# Side-chain changes in a minibinder against a bacterial sulfurtransferase

The target is a bacterial sulfurtransferase, or possibly one domain of it: MKCVDPCIINSVTLGNKTYLVNDKNYLKNFHDWDERIRDWLASAEQVELSPEHIHIIELLRRLYSQNSKHPVLRMITADMTGRFGAEKGTVKYFHSLFPGGIHQAFLVAGLPMQDSCC

The starting design is a helical minibinder of 87 residues: SKLSKKEKIKIAEDFYDTVDNNVKLSDEKRRELQSLFLRLLTAIEKGKDYSKDMEEILYFIYDNAPEFDKNEEHKRKFRRFRSLYFQ

The predicted pose of the binder on its target:
């Protein structure tokens, strides 16, 4: 598999901070992520953040930091069960929060793009 | 807008065909996938809640073919399939 144009870098300036994103809007530096770029990424994805979105986003960042691997869906829905209750700990409810799926959640959480050459 | 049973079945069958044609699975895993889709189609035909049946298929895909939806065409088909949750 060849990597095409994964190294195109754009800048986003929000307040006094400049963030680097690739051509698919994935944040280049995991540790630059903060509430400003989070909100910008969510807006670009047409996701209105609720406390439940923010909880999942923070979970994703914690799991990635701990494991250096993108979390699997089962880990997310298991945590949602414990935090939101069984009726909300479902794949359906996850997709109601993130209609673009797990990769949309990864993007908003500032996790690196999977299979990036950069 | 609300989809008919026929339209839901077509979406599910199209997704099955995409997975079946593009994912390498052992014979055992392929039979599991076929069984999961049969359950989904049966629930759709009977007008039953099929959310659990979809959930099992999505877990199967992520457990056995995590790279499936990185392809842009596969992403589109997967999003179309997931839209059945909201019907």
């Amino acid at each position: 598999m060849k990597c095409v144009d994964p190294c195109i870098i754009n800048s986003v300036t929000l307040g006094n901070k400049t963030y680097l994103v690739n051509d698919k809007n994935y944040l280049k530096n995991f540790h630059d992520w903060d509430e400003r770029i989070r909100d910008w990424l969510a807006s670009a994805e047409q996701v209105e953040l609720s406390p439940e979105h923010i909880h999942i986003i923070e979970l994703l960042r914690r799991l990635y930091s701990q494991n250096s691997k993108h979390p699997v869906l089962r880990m997310i829905t298991a945590d949602m069960t414990g935090r939101f209750g069984a009726e909300k700990g479902t794949v359906k409810y996850f997709h109601s929060l993130f209609p673009g799926g797990i990769h949309q959640a990864f993007l908003v959480a500032g996790l690196p793009m999977q299979d990036s050459c950069c | 807008s609300k989809l008919s049973k026929k339209e839901k079945i077509k979406i599910a069958e199209d997704f099955y065909d995409t997975v079946d044609n593009n994912v390498k699975l052992s014979d055992e895993k392929r039979r599991e996938l076929q069984s999961l889709f049969l359950r989904l189609l049966t629930a759709i035909e009977k007008g039953k809640d099929y959310s659990k049946d979809m959930e099992e298929i999505l877990y199967f895909i992520y457990d056995n073919a995590p790279e499936f939806d990185k392809n842009e065409e596969h992403k589109r088909k997967f999003r179309r399939f997931r839209s059945l949750y909201f019907q």

The site combines helices and loops of the target. The helices supply nonpolar side chains (Leu73, Val91, Ile102), polar ones (Thr77, His95, His103, Gln104) and the positive charges of Arg74 and Lys92. The loops add Lys24, Thr90, Asp115 and the stretch formed by Pro99, Gly100 and Gly101.

Every structure and outcome here comes from computation, and none from an assay. Each step is compared with the parent sequence, meaning the best design so far, and all changes are made in the binder.

Step 1. When aspartate 63 to glutamine is introduced into the starting design, predicted binding to the target is weakened. The change removes a negative charge from helix 3 and leaves a longer, neutral side chain. Neither version can be placed reliably on the target, so contacts cannot explain the loss. Asp63 stays.

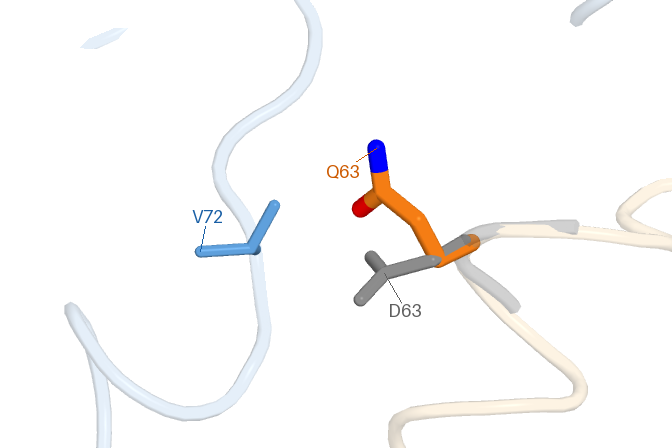
Aspartate 63 to glutamine near target Val72, with the old binder laid onto the new pose; the old side chain is gray, the new one orange and target residues blue. Here and below, any dashes link polar atoms that lie close in one sampled model; the discussion ignores those that don't recur across predictions.

Step 2. Given tyrosine 59 to aspartate, computed binding drops. A large aromatic side chain on helix 3 gives way to a short, charged one, which is generally more costly to bury. That may be the reason, but the binder's placement is uncertain both before and after. The parent sequence keeps Tyr59.

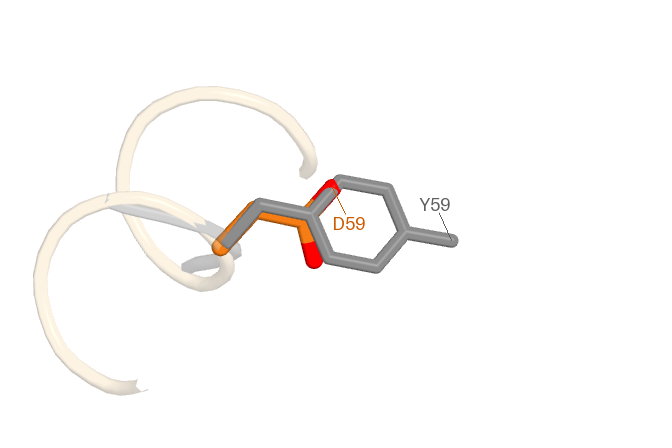
Tyrosine 59 to aspartate, with the old binder laid onto the new pose and no target residue near enough to draw.

Step 3. The binder with tyrosine 59 to methionine is expected to bind about as avidly as the parent sequence. There is still no dependable model of the complex. Methionine keeps much of the nonpolar bulk that aspartate lacks, which may be why it is better tolerated. The change is not carried forward.

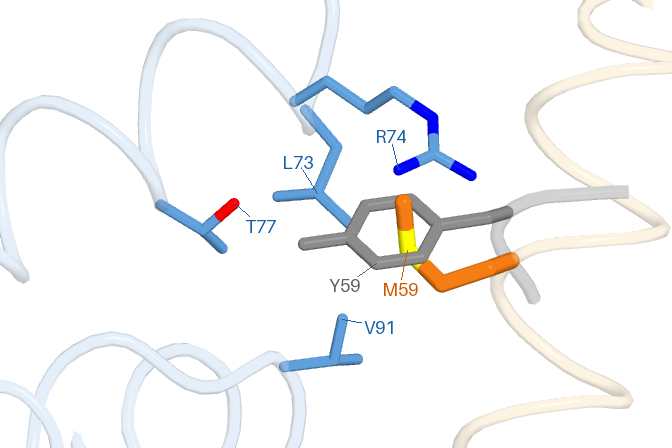
Tyrosine 59 to methionine, with target Leu73, Arg74, Thr77 and Val91.

Step 4. Relative to the parent sequence, tyrosine 85 to methionine makes the predicted interaction stronger. The binder now takes up a defined position, in which Met85 on helix 5 rests against target Val91, Lys92 and His95 and its backbone forms a hydrogen bond to that lysine. A flexible, unbranched side chain may fit this surface more easily than a rigid ring, although there is no reliable view of the tyrosine for comparison. This variant becomes the parent sequence.

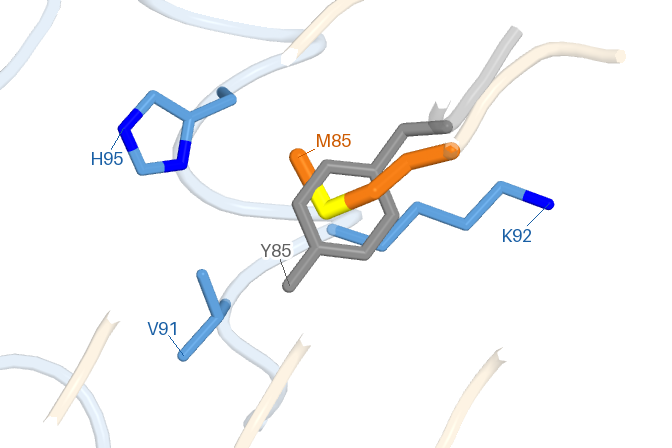
Tyrosine 85 to methionine, with target Val91, Lys92 and His95.

Step 5. The changes are serine 51 to aspartate and arginine 82 to valine, and the modelled hold on the target is tighter. On helix 3, Ser51 has no consistent partner, whereas Asp51 lies against target Lys92 and forms a salt bridge with it. On helix 5, Val82 keeps the arginine's contact with target His95 but gives up its hydrogen bond to the backbone of target Pro99. Elsewhere, binder Tyr62 gains a hydrogen bond to the backbone of target Ile102, binder Phe78 meets target His95, and binder Met85 lets go of target Lys92 and His95. The new charge pair and the more compact side chain are both plausible causes, and this step cannot separate them. Both changes are carried forward.

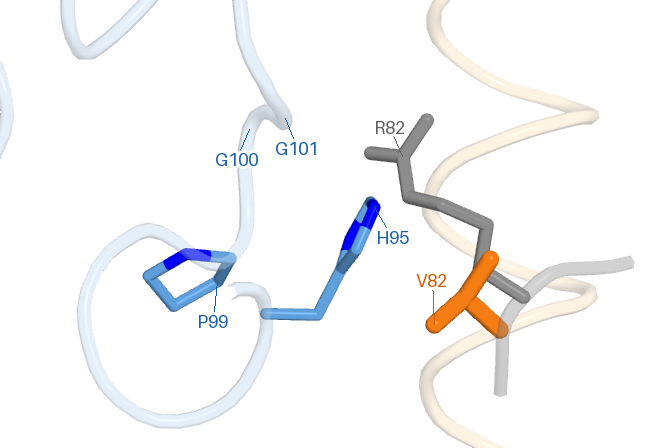
Arginine 82 to valine, with target His95, Pro99, Gly100 and Gly101.

Step 6. Together, glutamate 72 to proline and valine 82 to asparagine are predicted to be affinity-reducing. Pro72 loses the glutamate's faint contact with target Lys24. Asn82 stays against target His95 and adds hydrogen bonds to it and to the backbone of target Pro99. Binder Leu58, Phe78 and Met85 also gain contacts, but the salt bridge from binder Lys70 to target Asp115 disappears. Added contacts evidently need not mean a better design: proline may disturb helix 5, or the new hydrogen bonds may not repay the cost of stripping water from an amide. Neither change is kept.

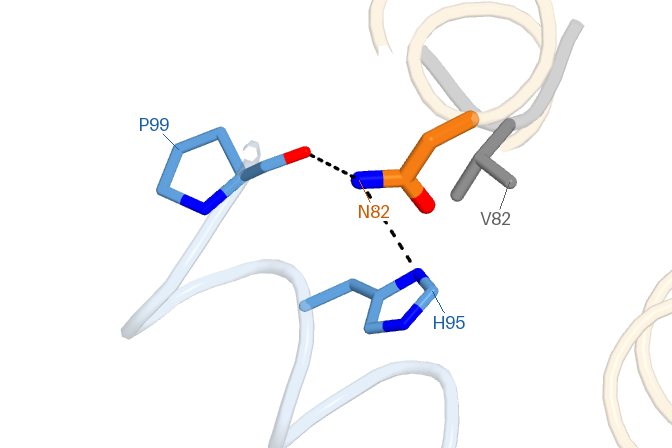
Valine 82 to asparagine, with target His95 and Pro99.

Step 7. When tyrosine 62 to tryptophan is introduced, modelled binding is weakened. Tyr62 on helix 3 nestles among target Leu73, His95 and Ile102, forming hydrogen bonds to the histidine and to the isoleucine's backbone. Tryptophan still meets Leu73 and Ile102 and reaches target His103, but it loses His95 and the hydrogen bonding. This spot appears to suit a ring tipped with a hydroxyl better than a larger ring system, and Tyr62 stays.

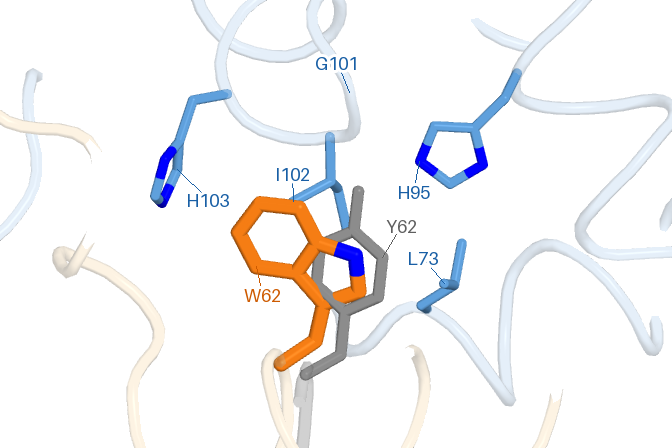
Tyrosine 62 to tryptophan, with target Leu73, His95, Ile102 and His103.

Step 8. Given aspartate 69 to phenylalanine, predicted binding rises sharply. Asp69 on helix 4 touches target His103 and forms a hydrogen bond with it, while Phe69 lies against the same histidine without that bond. Binder Tyr62 now reaches His103 too, and binder Phe78 eases away from target His95. A histidine offers a flat ring as well as polar atoms, and covering it with an aromatic side chain is probably more favorable here than partly burying a carboxylate. Phe69 joins the parent sequence.

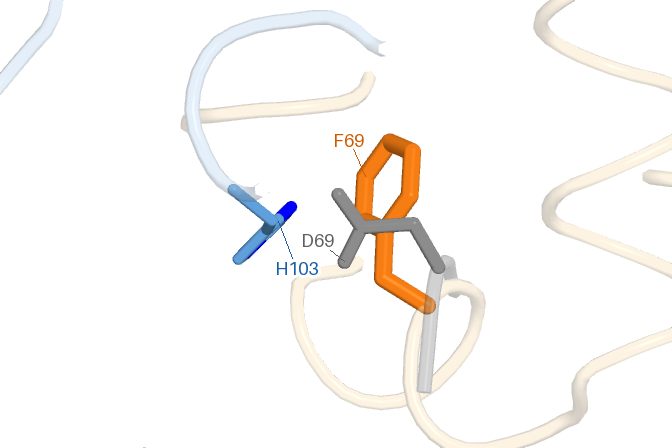
Aspartate 69 to phenylalanine, with target His103.

Step 9. The binder with glutamate 72 to glutamine is expected to bind about as avidly as the parent sequence. Either side chain only grazes target Lys24, so the negative charge seems to contribute little. A close approach between the like charges of binder Glu67 and target Asp115 also goes away, with no evident benefit. Glu72 is retained.

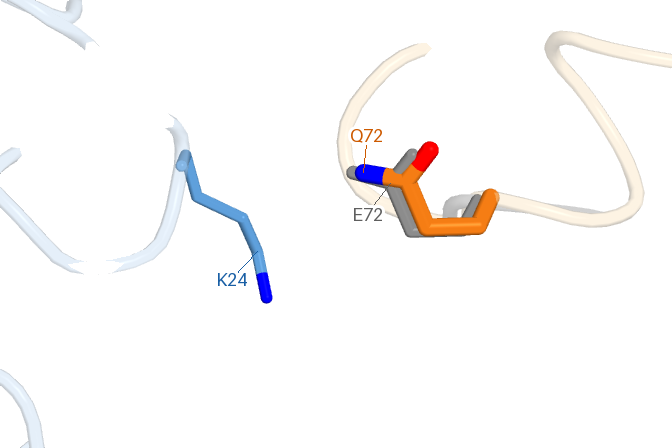
Glutamate 72 to glutamine, with target Lys24.

Step 10. Relative to the parent sequence, phenylalanine 86 to glutamate makes the computed interaction much weaker. Phe86 on helix 5 leans on target Lys92. Glutamate might seem a natural partner for a lysine, yet it forms no salt bridge and merely brushes target Ser96. Binder Leu58 moves from target Val91 to His95, binder Tyr59 loses its hydrogen bond to target Thr77, and binder Lys70 trades packing against target Asp115 for hydrogen bonds to the backbone there and at Gln114. The ring probably covers the hydrocarbon part of Lys92 and helps steady the wider interface. Phe86 stays.

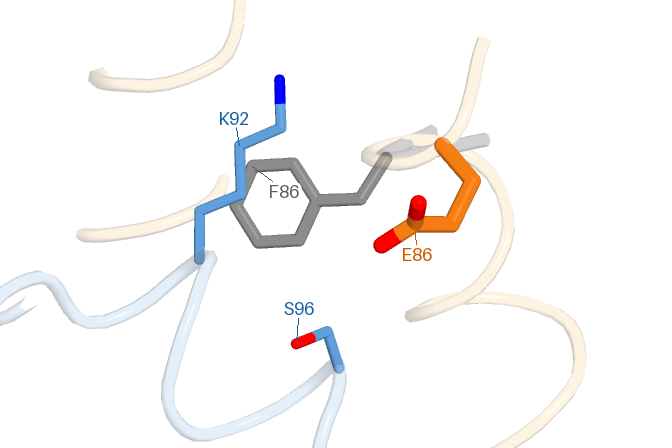
Phenylalanine 86 to glutamate, with target Lys92 and Ser96.

Step 11. The change is phenylalanine 86 to tyrosine, and the predicted hold is neither tighter nor looser. Tyrosine rests on target Lys92 as phenylalanine does, and binder Glu67 again moves clear of target Asp115. Read alongside step 10, this suggests that the ring is what matters and that an added hydroxyl is simply tolerated. The parent sequence is unchanged.

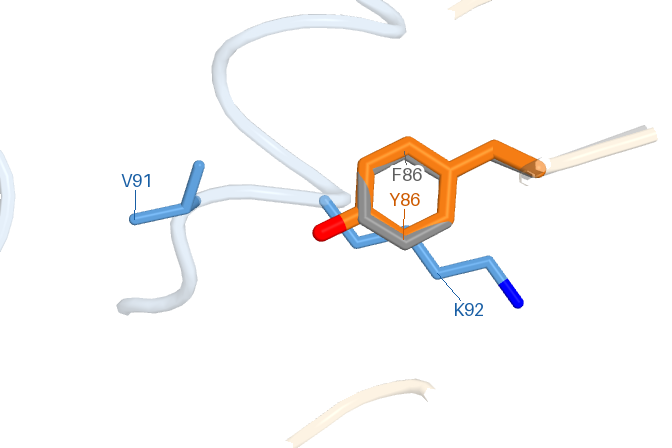
Phenylalanine 86 to tyrosine, with target Val91 and Lys92.

Step 12. Arginine 79 to tryptophan, combined with valine 82 to histidine, is predicted to be strongly affinity-reducing. In the parent sequence, Arg79 lies against target Pro99 and Val82 against target His95, while the variant has no trustworthy placement at all. Putting rings on neighboring turns of helix 5 may crowd this part of the interface, though either change alone could be responsible. Both are set aside.

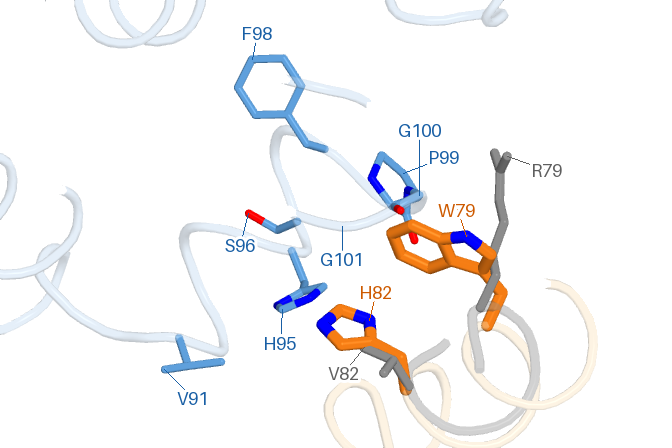
Arginine 79 to tryptophan and valine 82 to histidine, laid onto the parent's pose, with target residues including Val91, His95 and Pro99.

Step 13. When glutamate 55 to aspartate and glutamate 72 to lysine are introduced, computed binding is greatly weakened. Asp55 on helix 3 keeps the contact with target Val91 and adds a hydrogen bond to the backbone of target Lys92, while binder Lys72 loses the light touch on target Lys24. Binder Phe78 and Met85 regain contacts with target His95 and Lys92, respectively. These contacts do not explain so large a loss. Repulsion between the new lysine and target Lys24 is possible, as is a cost from shortening side chain 55, but neither is tested alone. The parent sequence keeps both glutamates.

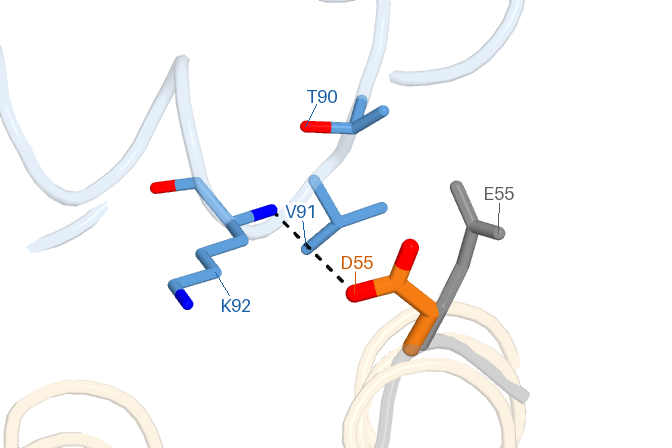
Glutamate 55 to aspartate, with target Thr90, Val91 and Lys92.

Step 14. Given tyrosine 59 to aspartate and valine 82 to glutamine, predicted binding drops steeply. In the parent sequence, Tyr59 spreads across target Leu73, Arg74 and Val91 and forms a hydrogen bond to target Thr77, while Val82 sits against target His95. The variant no longer settles into a reliable position. Aspartate could hardly cover the same largely nonpolar patch, and it is also unfavorable alone in step 2, but the glutamine may share the blame. Neither change is kept.

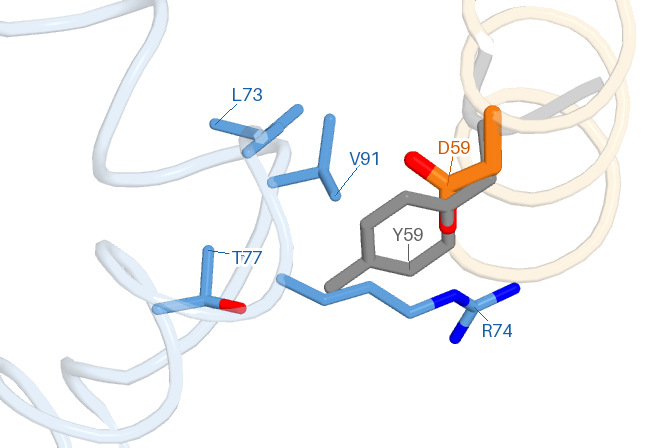
Tyrosine 59 to aspartate, laid onto the parent's pose, with target Leu73, Arg74, Thr77 and Val91.

Step 15. The binder with tyrosine 62 to leucine is expected to bind far less avidly than the parent sequence. Tyr62 contacts target Leu73, His95, Ile102 and His103, with hydrogen bonds to His95 and the Ile102 backbone. With leucine, the arrangement of the complex becomes uncertain. Since both a larger ring and a smaller aliphatic side chain fall short, nonpolar character alone seems insufficient, and tyrosine's shape and hydroxyl probably work together. Tyr62 is retained.

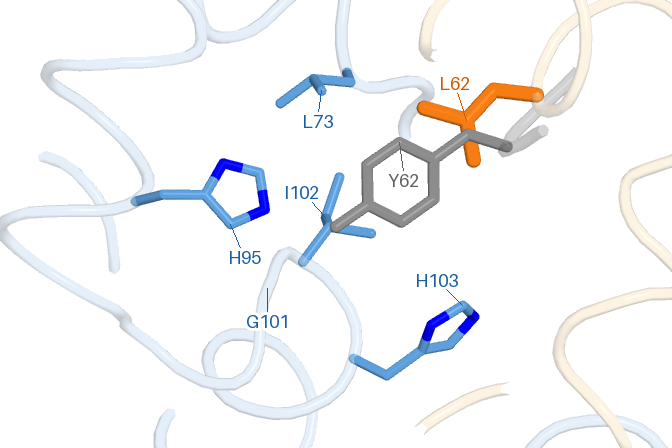
Tyrosine 62 to leucine, with target Leu73, His95, Ile102 and His103.

Step 16. Relative to the parent sequence, lysine 70 to arginine makes the modelled interaction neither stronger nor weaker. Lys70 on helix 4 lies against target Asp115 and forms a salt bridge with it. Arginine preserves the bridge without the close packing, and binder Glu67 is no longer near that aspartate. Either positive side chain appears to serve, and Lys70 stays.

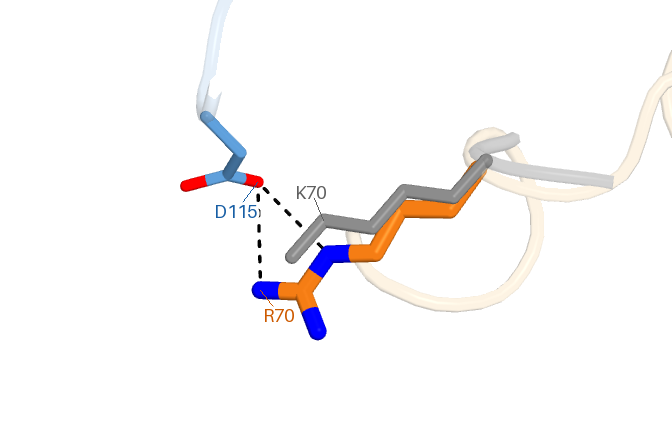
Lysine 70 to arginine, with target Asp115.

Step 17. The change is phenylalanine 78 to lysine, and the predicted hold is much looser. Phe78 on helix 5 only skims target His95, and lysine makes similarly glancing contacts with target His95, Gly100, Gly101 and Ile102. The binder as a whole shifts, however. Its Lys75, Met85 and Phe86 gain contacts, but its Asp51 and Leu58 lose their packing against target Lys92 and Val91, respectively, and its Tyr62 loses the hydrogen bond to target His95. Phe78 may therefore support the binder's own shape, which would make it important despite little direct contact. It is kept.

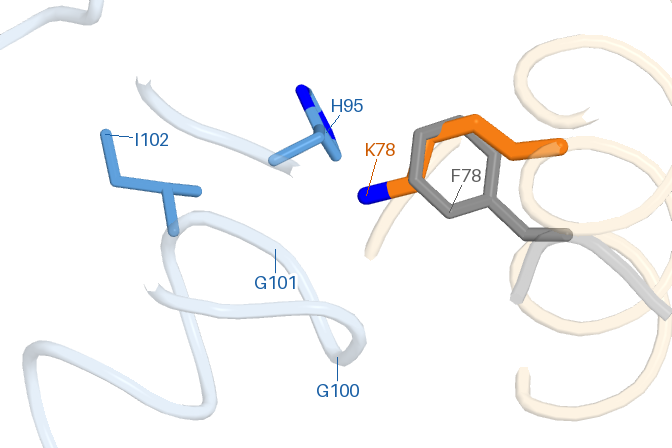
Phenylalanine 78 to lysine, with target His95, Gly100, Gly101 and Ile102.

Step 18. Glutamate 67 to tyrosine is predicted to be affinity-neutral. The change removes a negative charge on helix 4 from beside target Asp115, which the tyrosine scarcely reaches. Meanwhile, binder Lys70 exchanges its salt bridge with that aspartate for a hydrogen bond to its backbone. The effects may cancel, or the repulsion may be minor, as steps 9, 11 and 16 also suggest. The parent sequence is unchanged.

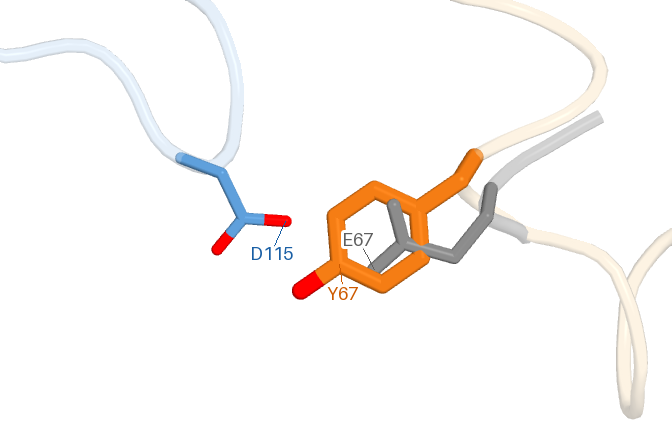
Glutamate 67 to tyrosine, with target Asp115.

The best design of the series carries serine 51 to aspartate, aspartate 69 to phenylalanine, arginine 82 to valine and tyrosine 85 to methionine. Its interface is modelled with confidence, and its predicted binding is far better than that of the start. Its sequence is: SKLSKKEKIKIAEDFYDTVDNNVKLSDEKRRELQSLFLRLLTAIEKGKDYDKDMEEILYFIYDNAPEFFKNEEHKRKFRRFVSLMFQ

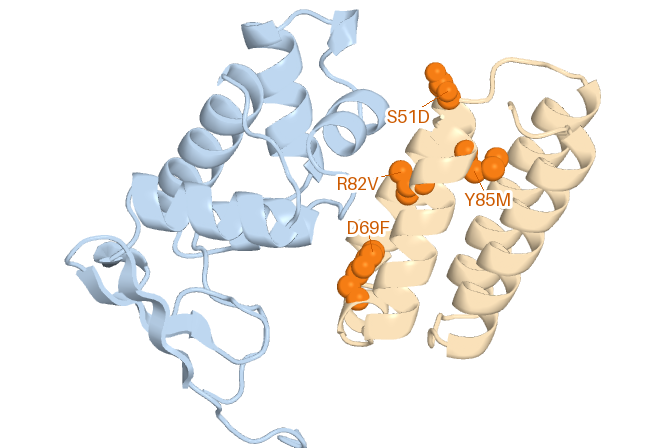
The final complex, with the target pale blue, the binder pale orange and the side chains that differ from the start shown as orange spheres.

Against this target, the predictions favor an interface built on aromatic side chains. On binder helix 3, Tyr59 covers target Leu73, Arg74 and Val91 and bonds to Thr77, while Tyr62 combines packing and hydrogen bonding at target His95 and Ile102. Binder Glu55 and Leu58 add cover for target Val91. Position 69 does much better with phenylalanine than aspartate against target His103, and position 86 accepts phenylalanine or tyrosine against target Lys92. Phe78 is worth keeping, and methionine is preferred to tyrosine at 85, although neither makes substantial contact in the final model.

Around these rings, the favored design pairs binder Asp51 with target Lys92 and a positive side chain at 70 with target Asp115. It also sets a compact Val82 against target His95 and Arg79 against target Pro99, though the evidence for positions 51, 79 and 82 comes only from paired changes. The predictions disfavor a charge in place of the ring at 59, 78 or 86, tryptophan or leucine at 62 and, in the starting design, glutamine at 63. They also disfavor the tested pairs that put proline or lysine at 72, or asparagine, histidine or glutamine at 82. Removing the negative charge at 67 or 72 offers no predicted gain.